The target is a bacterial DUF1795 domain-containing protein.

Target sequence: MPKFQGSGFAIEFPEQCIDASVYTFAFPAMGNDSPYMTIRVEKRSEAPDLKALVNQEMEALSDKVEAFQLISQAVGKRSGADGIMSICEWGEGPARVRQKLLLMLQCGETVHLYKLSAISLAANQVATDPLFDQLFRSFTPNAIQLP

Starting nanobody sequence: EVQLVESGGGVVQPGGSLRLSCAASGFTLDDNILYWYRQAAGIERELIASILLFDGKIYVKSVKGRFTISRDNSENTMYLQMNSLRAEDTGLYYCAKNRRSGITFDTDIEDDPDYWGQGTLVTVSS

Predicted complex (target, then binder):
Amino acid sequence: MPKFQGSGFAIEFPEQCIDASVYTFAFPAMGNDSPYMTIRVEKRSEAPDLKALVNQEMEALSDKVEAFQLISQAVGKRSGADGIMSICEWGEGPARVRQKLLLMLQCGETVHLYKLSAISLAANQVATDPLFDQLFRSFTPNAIQLP
Amino acid sequence: EVQLVESGGGVVQPGGSLRLSCAASGFTLDDNILYWYRQAAGIERELIASILLFDGKIYVKSVKGRFTISRDNSENTMYLQMNSLRAEDTGLYYCAKNRRSGITFDTDIEDDPDYWGQGTLVTVSS
């Protein structure tokens, strides 16, 4: 059985185990409610419809939260991966949340779907936008990510 | 020049239906996020429906199931079909669109719609 090597631990999983890890990075110096980013990678047997996935994500979020507003969307490529960036906000007053959601699809011998979510208070946008934009520009979907 | 012109407002009884139109010029609908807002007297504008870039549609809970947003790219016109109207649906209805940078990973896209129509009045009363 292959050994899974985590940060500061190792464990052996049976072969039927699926790795559903989510990487989470917080930035406590950037605000009272620590802005954070999550990164998820899914391996798939075939390429999903990225546009349909984005619509499903936005609709599902709008059903869960109050005062949802889509602020913007952008389409493009980076490092051969197709990408859609969506910026949305929800909630009211000082608790209003701003989220930047990037879905990227890399097609090769295996298909990888990347989901990056950057979350902050909307009131902190002036500080958090430059941080998150730099992080998104540095994200490289073809970096060594092997099964 | 970007322009948005709403039409189709009027007076209707509770339970009735009305279809609003938003004629657009100076841009193509399929490259933009499109919105309907409404404003009751003395209240700030409320976002009620959106069309995303790839024809995804989002509604606030108070209108979901009753209102349908759509577009016709050949006529460059967006629509709001309003069914089962209630007195609380009374207000001035605006269409809007968002300005975009169009660049992946550039997130300095403007946060609010840049362009608004003049509005069309909907009155639901017996």

All structures and binding changes here are computational predictions, not measurements.

## Step 1: Gly102→Phe and Asp111→Glu

The binder's CDR3 mutations Gly102→Phe and Asp111→Glu leave predicted affinity about the same. Gly102 only grazes target Val75, and phenylalanine finds no stable partner. Glu111 preserves the aspartate's contacts with target Ile71, Arg98 and Gln125 but lies near the like-charged Asp129. The starting design remains the template.

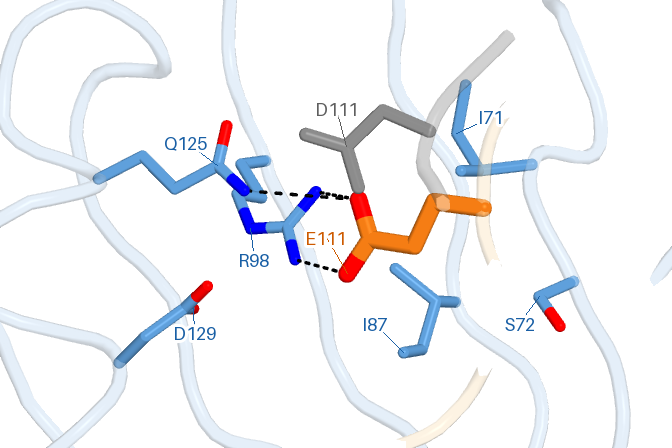
Asp111→Glu near target Arg98, Gln125 and Asp129, with the old side chain gray, the new one orange and target residues blue. Each close-up shows one of several predicted models, with close polar atoms joined by dashes; a bond that most other predictions lack is treated as absent in the text.

## Step 2: Glu110→Asp and Asp112→Tyr

With Glu110→Asp and Asp112→Tyr in CDR3, predicted affinity rises. Position 110 gives up marginal contact with target Ile71 and Ser72, while Tyr112 hydrogen-bonds to target Gln125 where aspartate had no steady partner. The gain could come from either mutation and occurs despite a lost salt bridge between binder Asp106 and target Arg137. This variant becomes the template.

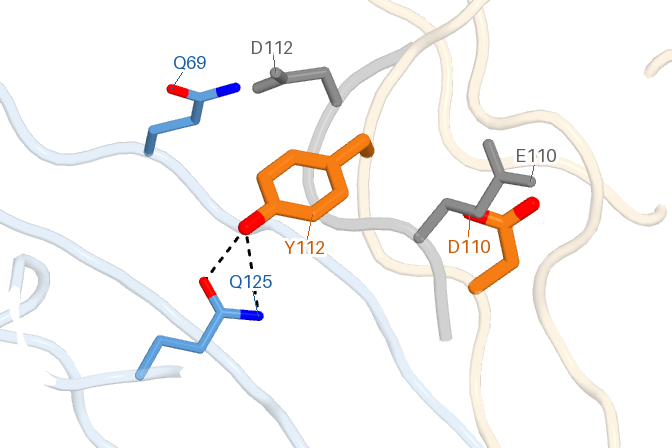
Glu110→Asp and Asp112→Tyr with target Gln69 and Gln125.

## Step 3: Gly102→Leu and Ile103→Gln

The CDR3 pair Gly102→Leu and Ile103→Gln is expected to help. Binder Leu102 trades glycine's backbone hydrogen bond with target Gln73 for packing against Val75. Gln103, replacing a loosely engaged isoleucine, pairs its backbone with that same valine. Closer attachment to this target strand may outweigh the hydrogen bonds lost by binder Tyr37 and Tyr112. Both mutations are kept.

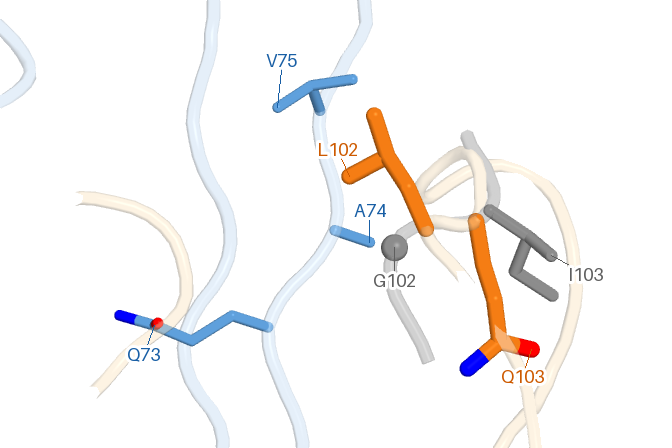
Gly102→Leu and Ile103→Gln beside target Gln73, Ala74 and Val75.

## Step 4: Gln103→Phe and Phe105→Gln

Combining Gln103→Phe and Phe105→Gln in CDR3 makes predicted affinity fall sharply. In the template, both positions bond to the backbone of target Val75, and Phe105 covers a nonpolar patch including target Ala74, Met85 and Leu102. Polar glutamine probably suits that patch poorly, but the variant cannot be placed reliably, so its contacts are unknown. The template is unchanged.

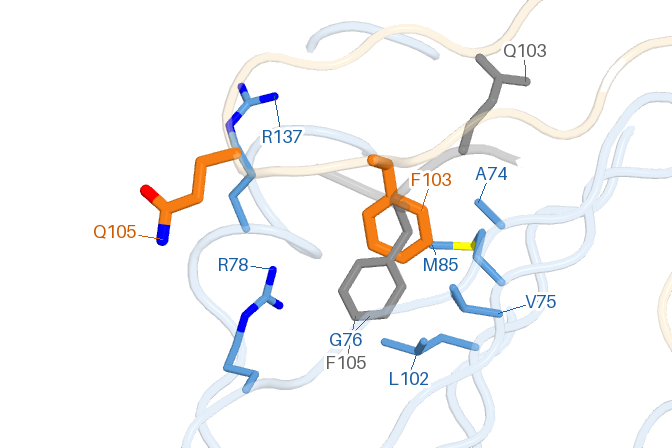
Gln103→Phe and Phe105→Gln overlaid on the template's pose, near target Val75, Met85 and Leu102.

## Step 5: Gln103→Ile and Asp106→Val

Gln103→Ile and Asp106→Val, both in CDR3, are expected to hurt badly. The template's Gln103 pairs with the backbone of target Val75, and Asp106 forms a salt bridge with target Arg78. Valine cannot supply that charge, which may contribute, although no dependable binding pose emerges to show it. Neither mutation is retained.

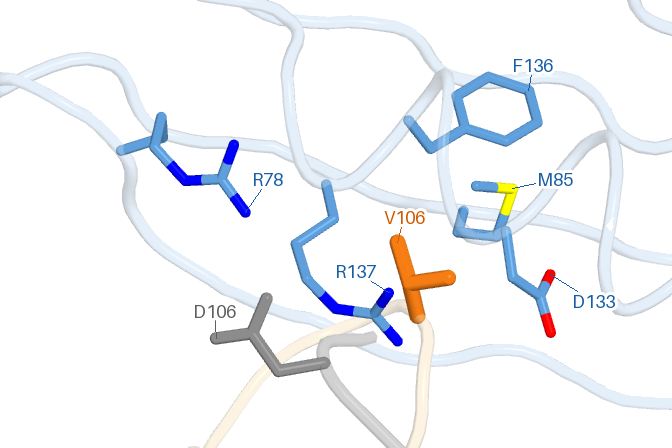
Asp106→Val with target Arg78, Asp133 and Arg137.

## Step 6: Phe105→Leu and Tyr112→Trp

After Phe105→Leu and Tyr112→Trp in CDR3, predicted affinity is essentially unchanged. Leu105 reproduces phenylalanine's packing and its backbone bond to target Val75, suggesting that the patch does not require an aromatic ring. Trp112 extends tyrosine's contact with target Ile71 to Gln69 and Glu89, without net benefit for the pair. The template stands.

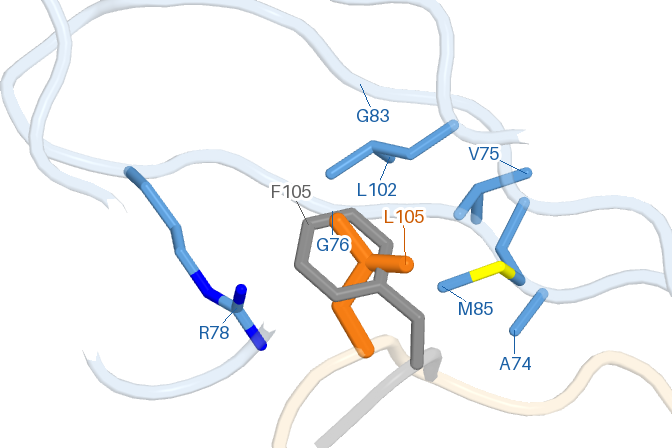
Phe105→Leu among target Ala74, Val75, Gly76, Met85 and Leu102.

## Step 7: Asp108→Asn and Tyr112→Gln

When CDR3 takes Asp108→Asn and Tyr112→Gln, predicted affinity falls. Asn108 removes a negative charge near target Asp133, but Gln112 only brushes target Ile71, against which tyrosine packed. Binder Phe105 also loses its backbone bond to target Val75. These losses plausibly exceed any electrostatic relief, and the pair is dropped.

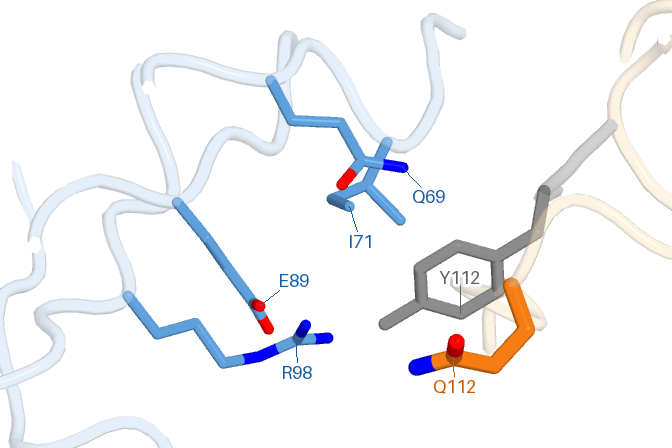
Tyr112→Gln near target Gln69, Ile71 and Glu89.

## Step 8: Phe105→Ile and Asp108→Ile

Phe105→Ile and Asp108→Ile in CDR3 are expected to help. Ile105 keeps the backbone bond to target Val75 and packs against Val75, Gly76, Ile84 and Met85. Position 108 exchanges its unfavorable proximity to target Asp133 for packing across Ser72, Gln73, Ala74, Met85 and Ile87. Covering this largely nonpolar strand surface is a likely source of the gain, though neither mutation is tested alone. Both enter the template.

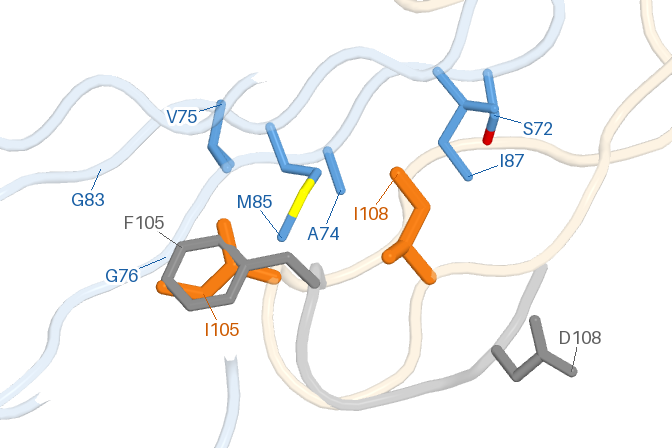
Phe105→Ile and Asp108→Ile with target Ala74, Val75, Met85 and Ile87.

## Step 9: Asp55→Gly and Ile109→Val

With Asp55→Gly in CDR2 and Ile109→Val in CDR3, predicted affinity rises. Their own contacts do not explain this: binder position 55 still skims target Asn55, and position 109 keeps its backbone bond to target Ser72. Nearby, the backbones of binder Gly56 and Lys57 gain hydrogen bonds to target Asn55 and Glu59, while binder Tyr35 and Tyr37 lose their bonds to the target. Glycine may let CDR2 settle against the target helix. Both mutations carry forward.

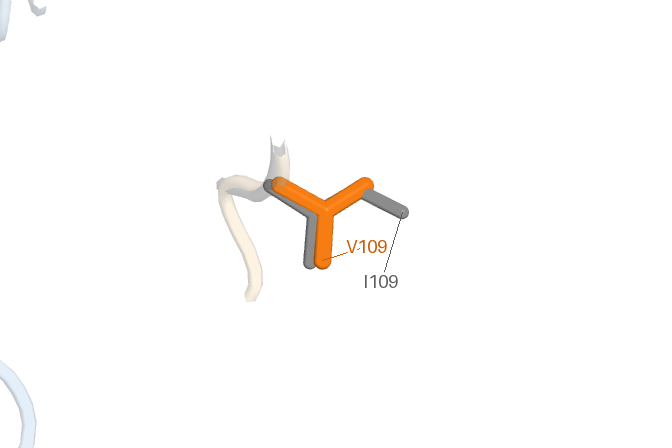
Ile109→Val, with no target residue close enough to be drawn.

## Step 10: Leu52→Trp and Asp111→Asn

Leu52→Trp in CDR2 and Asp111→Asn in CDR3 are expected to hurt. Trp52 adds target Phe68 to leucine's contacts with Met58 and Leu70, but binder Ile58 loses its packing against target Met58 and Glu59. Asn111 retains the backbone pairing with target Ile71. The large ring may displace its neighbor, although the lost charge could also matter. The template is retained.

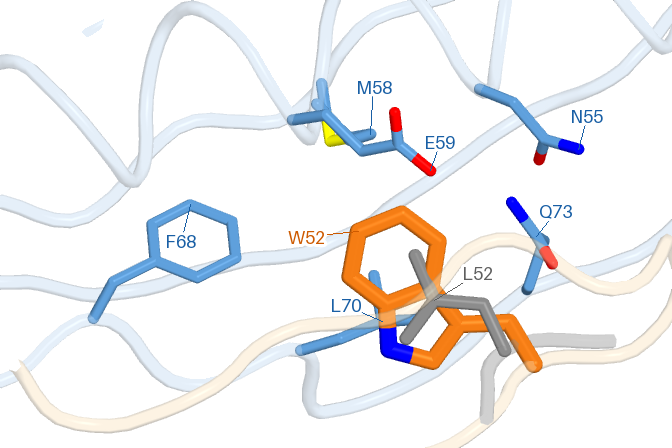
Leu52→Trp beside target Met58, Phe68 and Leu70.

## Step 11: Phe54→Leu and Ile105→Glu

On introducing Phe54→Leu in CDR2 and Ile105→Glu in CDR3, predicted affinity falls steeply. In the template, Phe54 rests against target Lys51, Val75 and Ile84, and Ile105 shares the latter two partners. The variant has no reliable modelled position. A charge on this nonpolar surface is probably costly, and the smaller Leu54 may add to the damage. Both mutations are discarded.

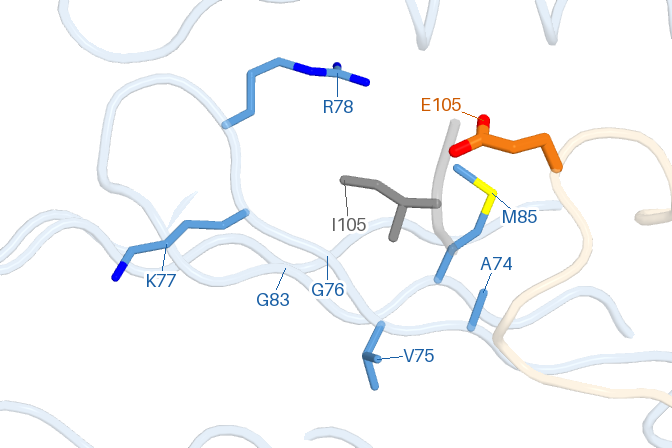
Ile105→Glu superimposed on the template's pose, near target Ala74, Val75 and Gly76.

## Step 12: Gly56→Ser and Asp106→Ala

Gly56→Ser in CDR2, together with Asp106→Ala in CDR3, lowers predicted affinity. Ser56 still hydrogen-bonds to target Asn55 and adds packing, but binder Lys57 and Ile58 lose contacts with the same helix. Ala106 gives up the salt bridge to target Arg78. Either disturbance could account for the result, and the template stays as it is.

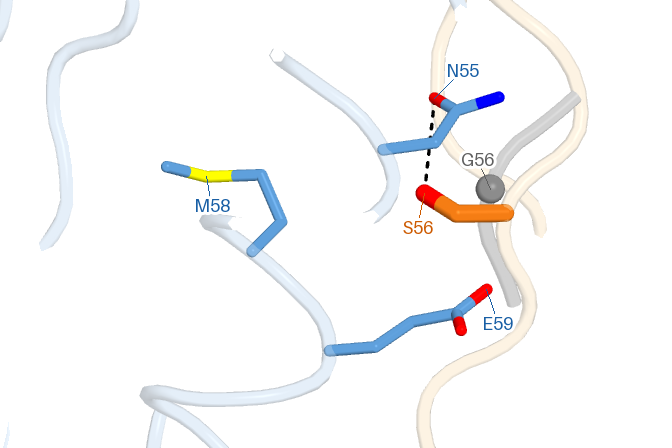
Gly56→Ser next to target Asn55, Met58 and Glu59.

## Step 13: Gly55→Asp and Gln103→Ile

The reversions Gly55→Asp in CDR2 and Gln103→Ile in CDR3 are expected to hurt. Ile103 packs against target Ala74 but lacks glutamine's hydrogen bonds to Ser72 and the Val75 backbone. Binder position 55 remains peripheral, yet neighboring Gly56 loses its bond to target Asn55, consistent with glycine at 55 shaping the loop. Neither reversion is kept.

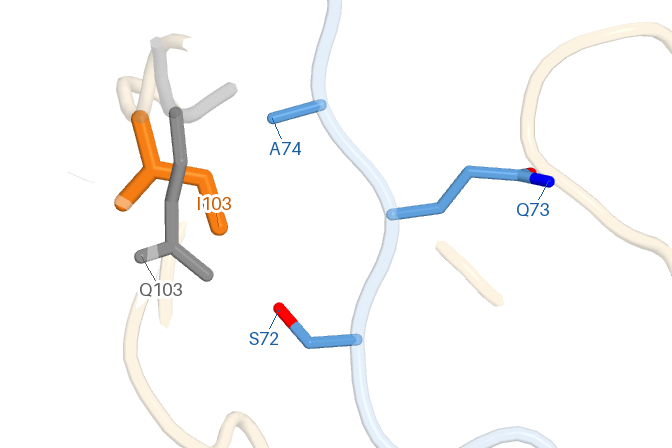
Gln103→Ile alongside target Ser72, Gln73 and Ala74.

## Step 14: Gly56→Met and Asp110→Ile

With Gly56→Met in CDR2 and Asp110→Ile in CDR3, predicted affinity falls by a wide margin. In the current template, Asp110 forms a salt bridge with target Arg98 and a hydrogen bond with Gln125, while Gly56 bonds to target Asn55. Isoleucine cannot replace those side-chain polar contacts, and methionine may crowd the helix, but the variant's pose is too uncertain to confirm either cause. The pair is set aside.

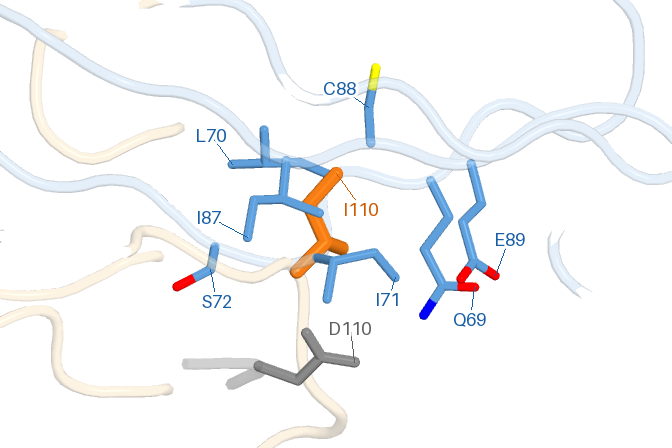
Asp110→Ile laid onto the template's pose, near target Ile71, Ser72 and Ile87.

## Step 15: Leu53→Ser and Gln103→Thr

Leu53→Ser in CDR2 and Gln103→Thr in CDR3 are expected to hurt. Ser53 keeps leucine's contacts with target Gln73 and adds a hydrogen bond. Thr103 preserves backbone pairing with target Val75 but no longer bonds to Ser72. Threonine's shorter reach or serine's smaller nonpolar surface may be responsible. The template does not change.

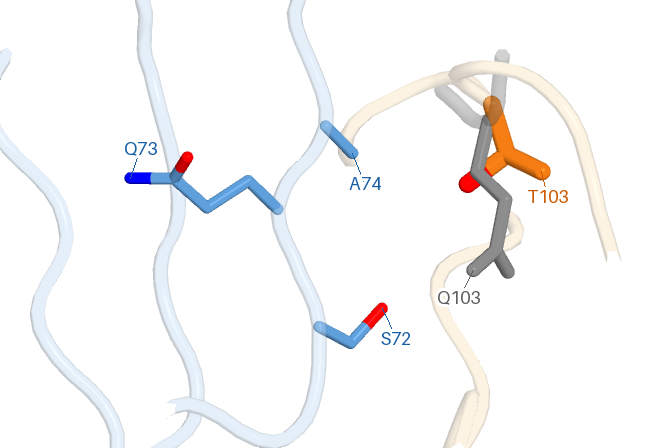
Gln103→Thr with target Ser72, Gln73 and Ala74.

## Step 16: Asn32→Tyr and Leu52→Phe

Following Asn32→Tyr in CDR1 and Leu52→Phe in CDR2, predicted affinity falls. Position 32 has no lasting target contact in either form. Phe52 touches target Met58 and Leu70 as leucine does, but binder Ile58 loses its packing against target Met58 and Glu59, echoing the possible crowding by tryptophan. Binder Gln103 also loses its bond to target Ser72. Neither mutation is adopted.

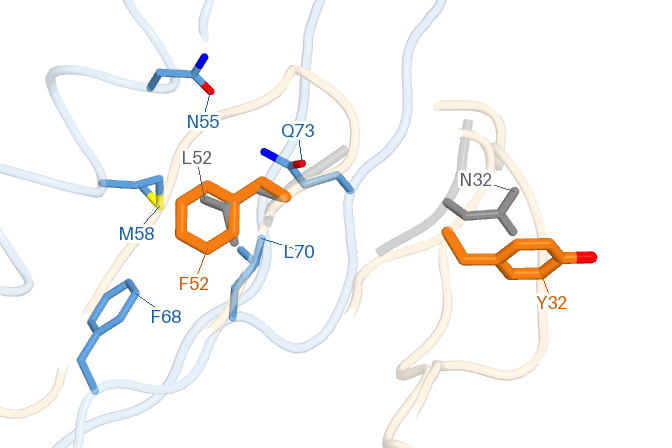
Asn32→Tyr and Leu52→Phe with target Met58, Phe68 and Leu70.

## Final design and target preferences

The best design is the template from step 9, carrying Asp55→Gly, Gly102→Leu, Ile103→Gln, Phe105→Ile, Asp108→Ile, Ile109→Val, Glu110→Asp and Asp112→Tyr. Its predicted affinity is far above that of the starting design, and its interface is modelled with confidence.

Final sequence: EVQLVESGGGVVQPGGSLRLSCAASGFTLDDNILYWYRQAAGIERELIASILLFGGKIYVKSVKGRFTISRDNSENTMYLQMNSLRAEDTGLYYCAKNRRSLQTIDTIVDDYPDYWGQGTLVTVSS

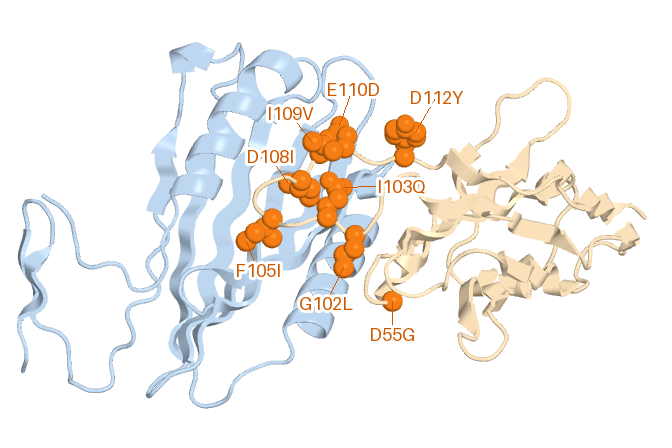
The final complex, with the target pale blue, the binder pale orange and side chains that differ from the start as orange spheres.

The predictions favor a CDR3 that follows the target strand from Ile71 to Gly76, making backbone hydrogen bonds through binder positions 103, 105, 109 and 111. Nonpolar side chains suit binder positions 105 and 108, with isoleucine at both in the best design and phenylalanine or leucine also tolerated at 105. Glutamine is favored at 103, where it reaches target Ser72, as are acidic residues at 106 and 110, facing target Arg78 and Arg98.

In CDR2, the predictions favor hydrophobic Leu52 and Ile58 around target Met58, Leu53 against target Gln73, and Phe54 against target Val75 and Ile84. Glycines at binder positions 55 and 56 appear to let the backbone approach the target helix.

The changes to avoid are aromatic bulk at binder position 52, side chains at 56, polar or charged residues at 105, and loss of the acids at 106 and 110. Because the mutations come in pairs, each of these single-position preferences remains an inference.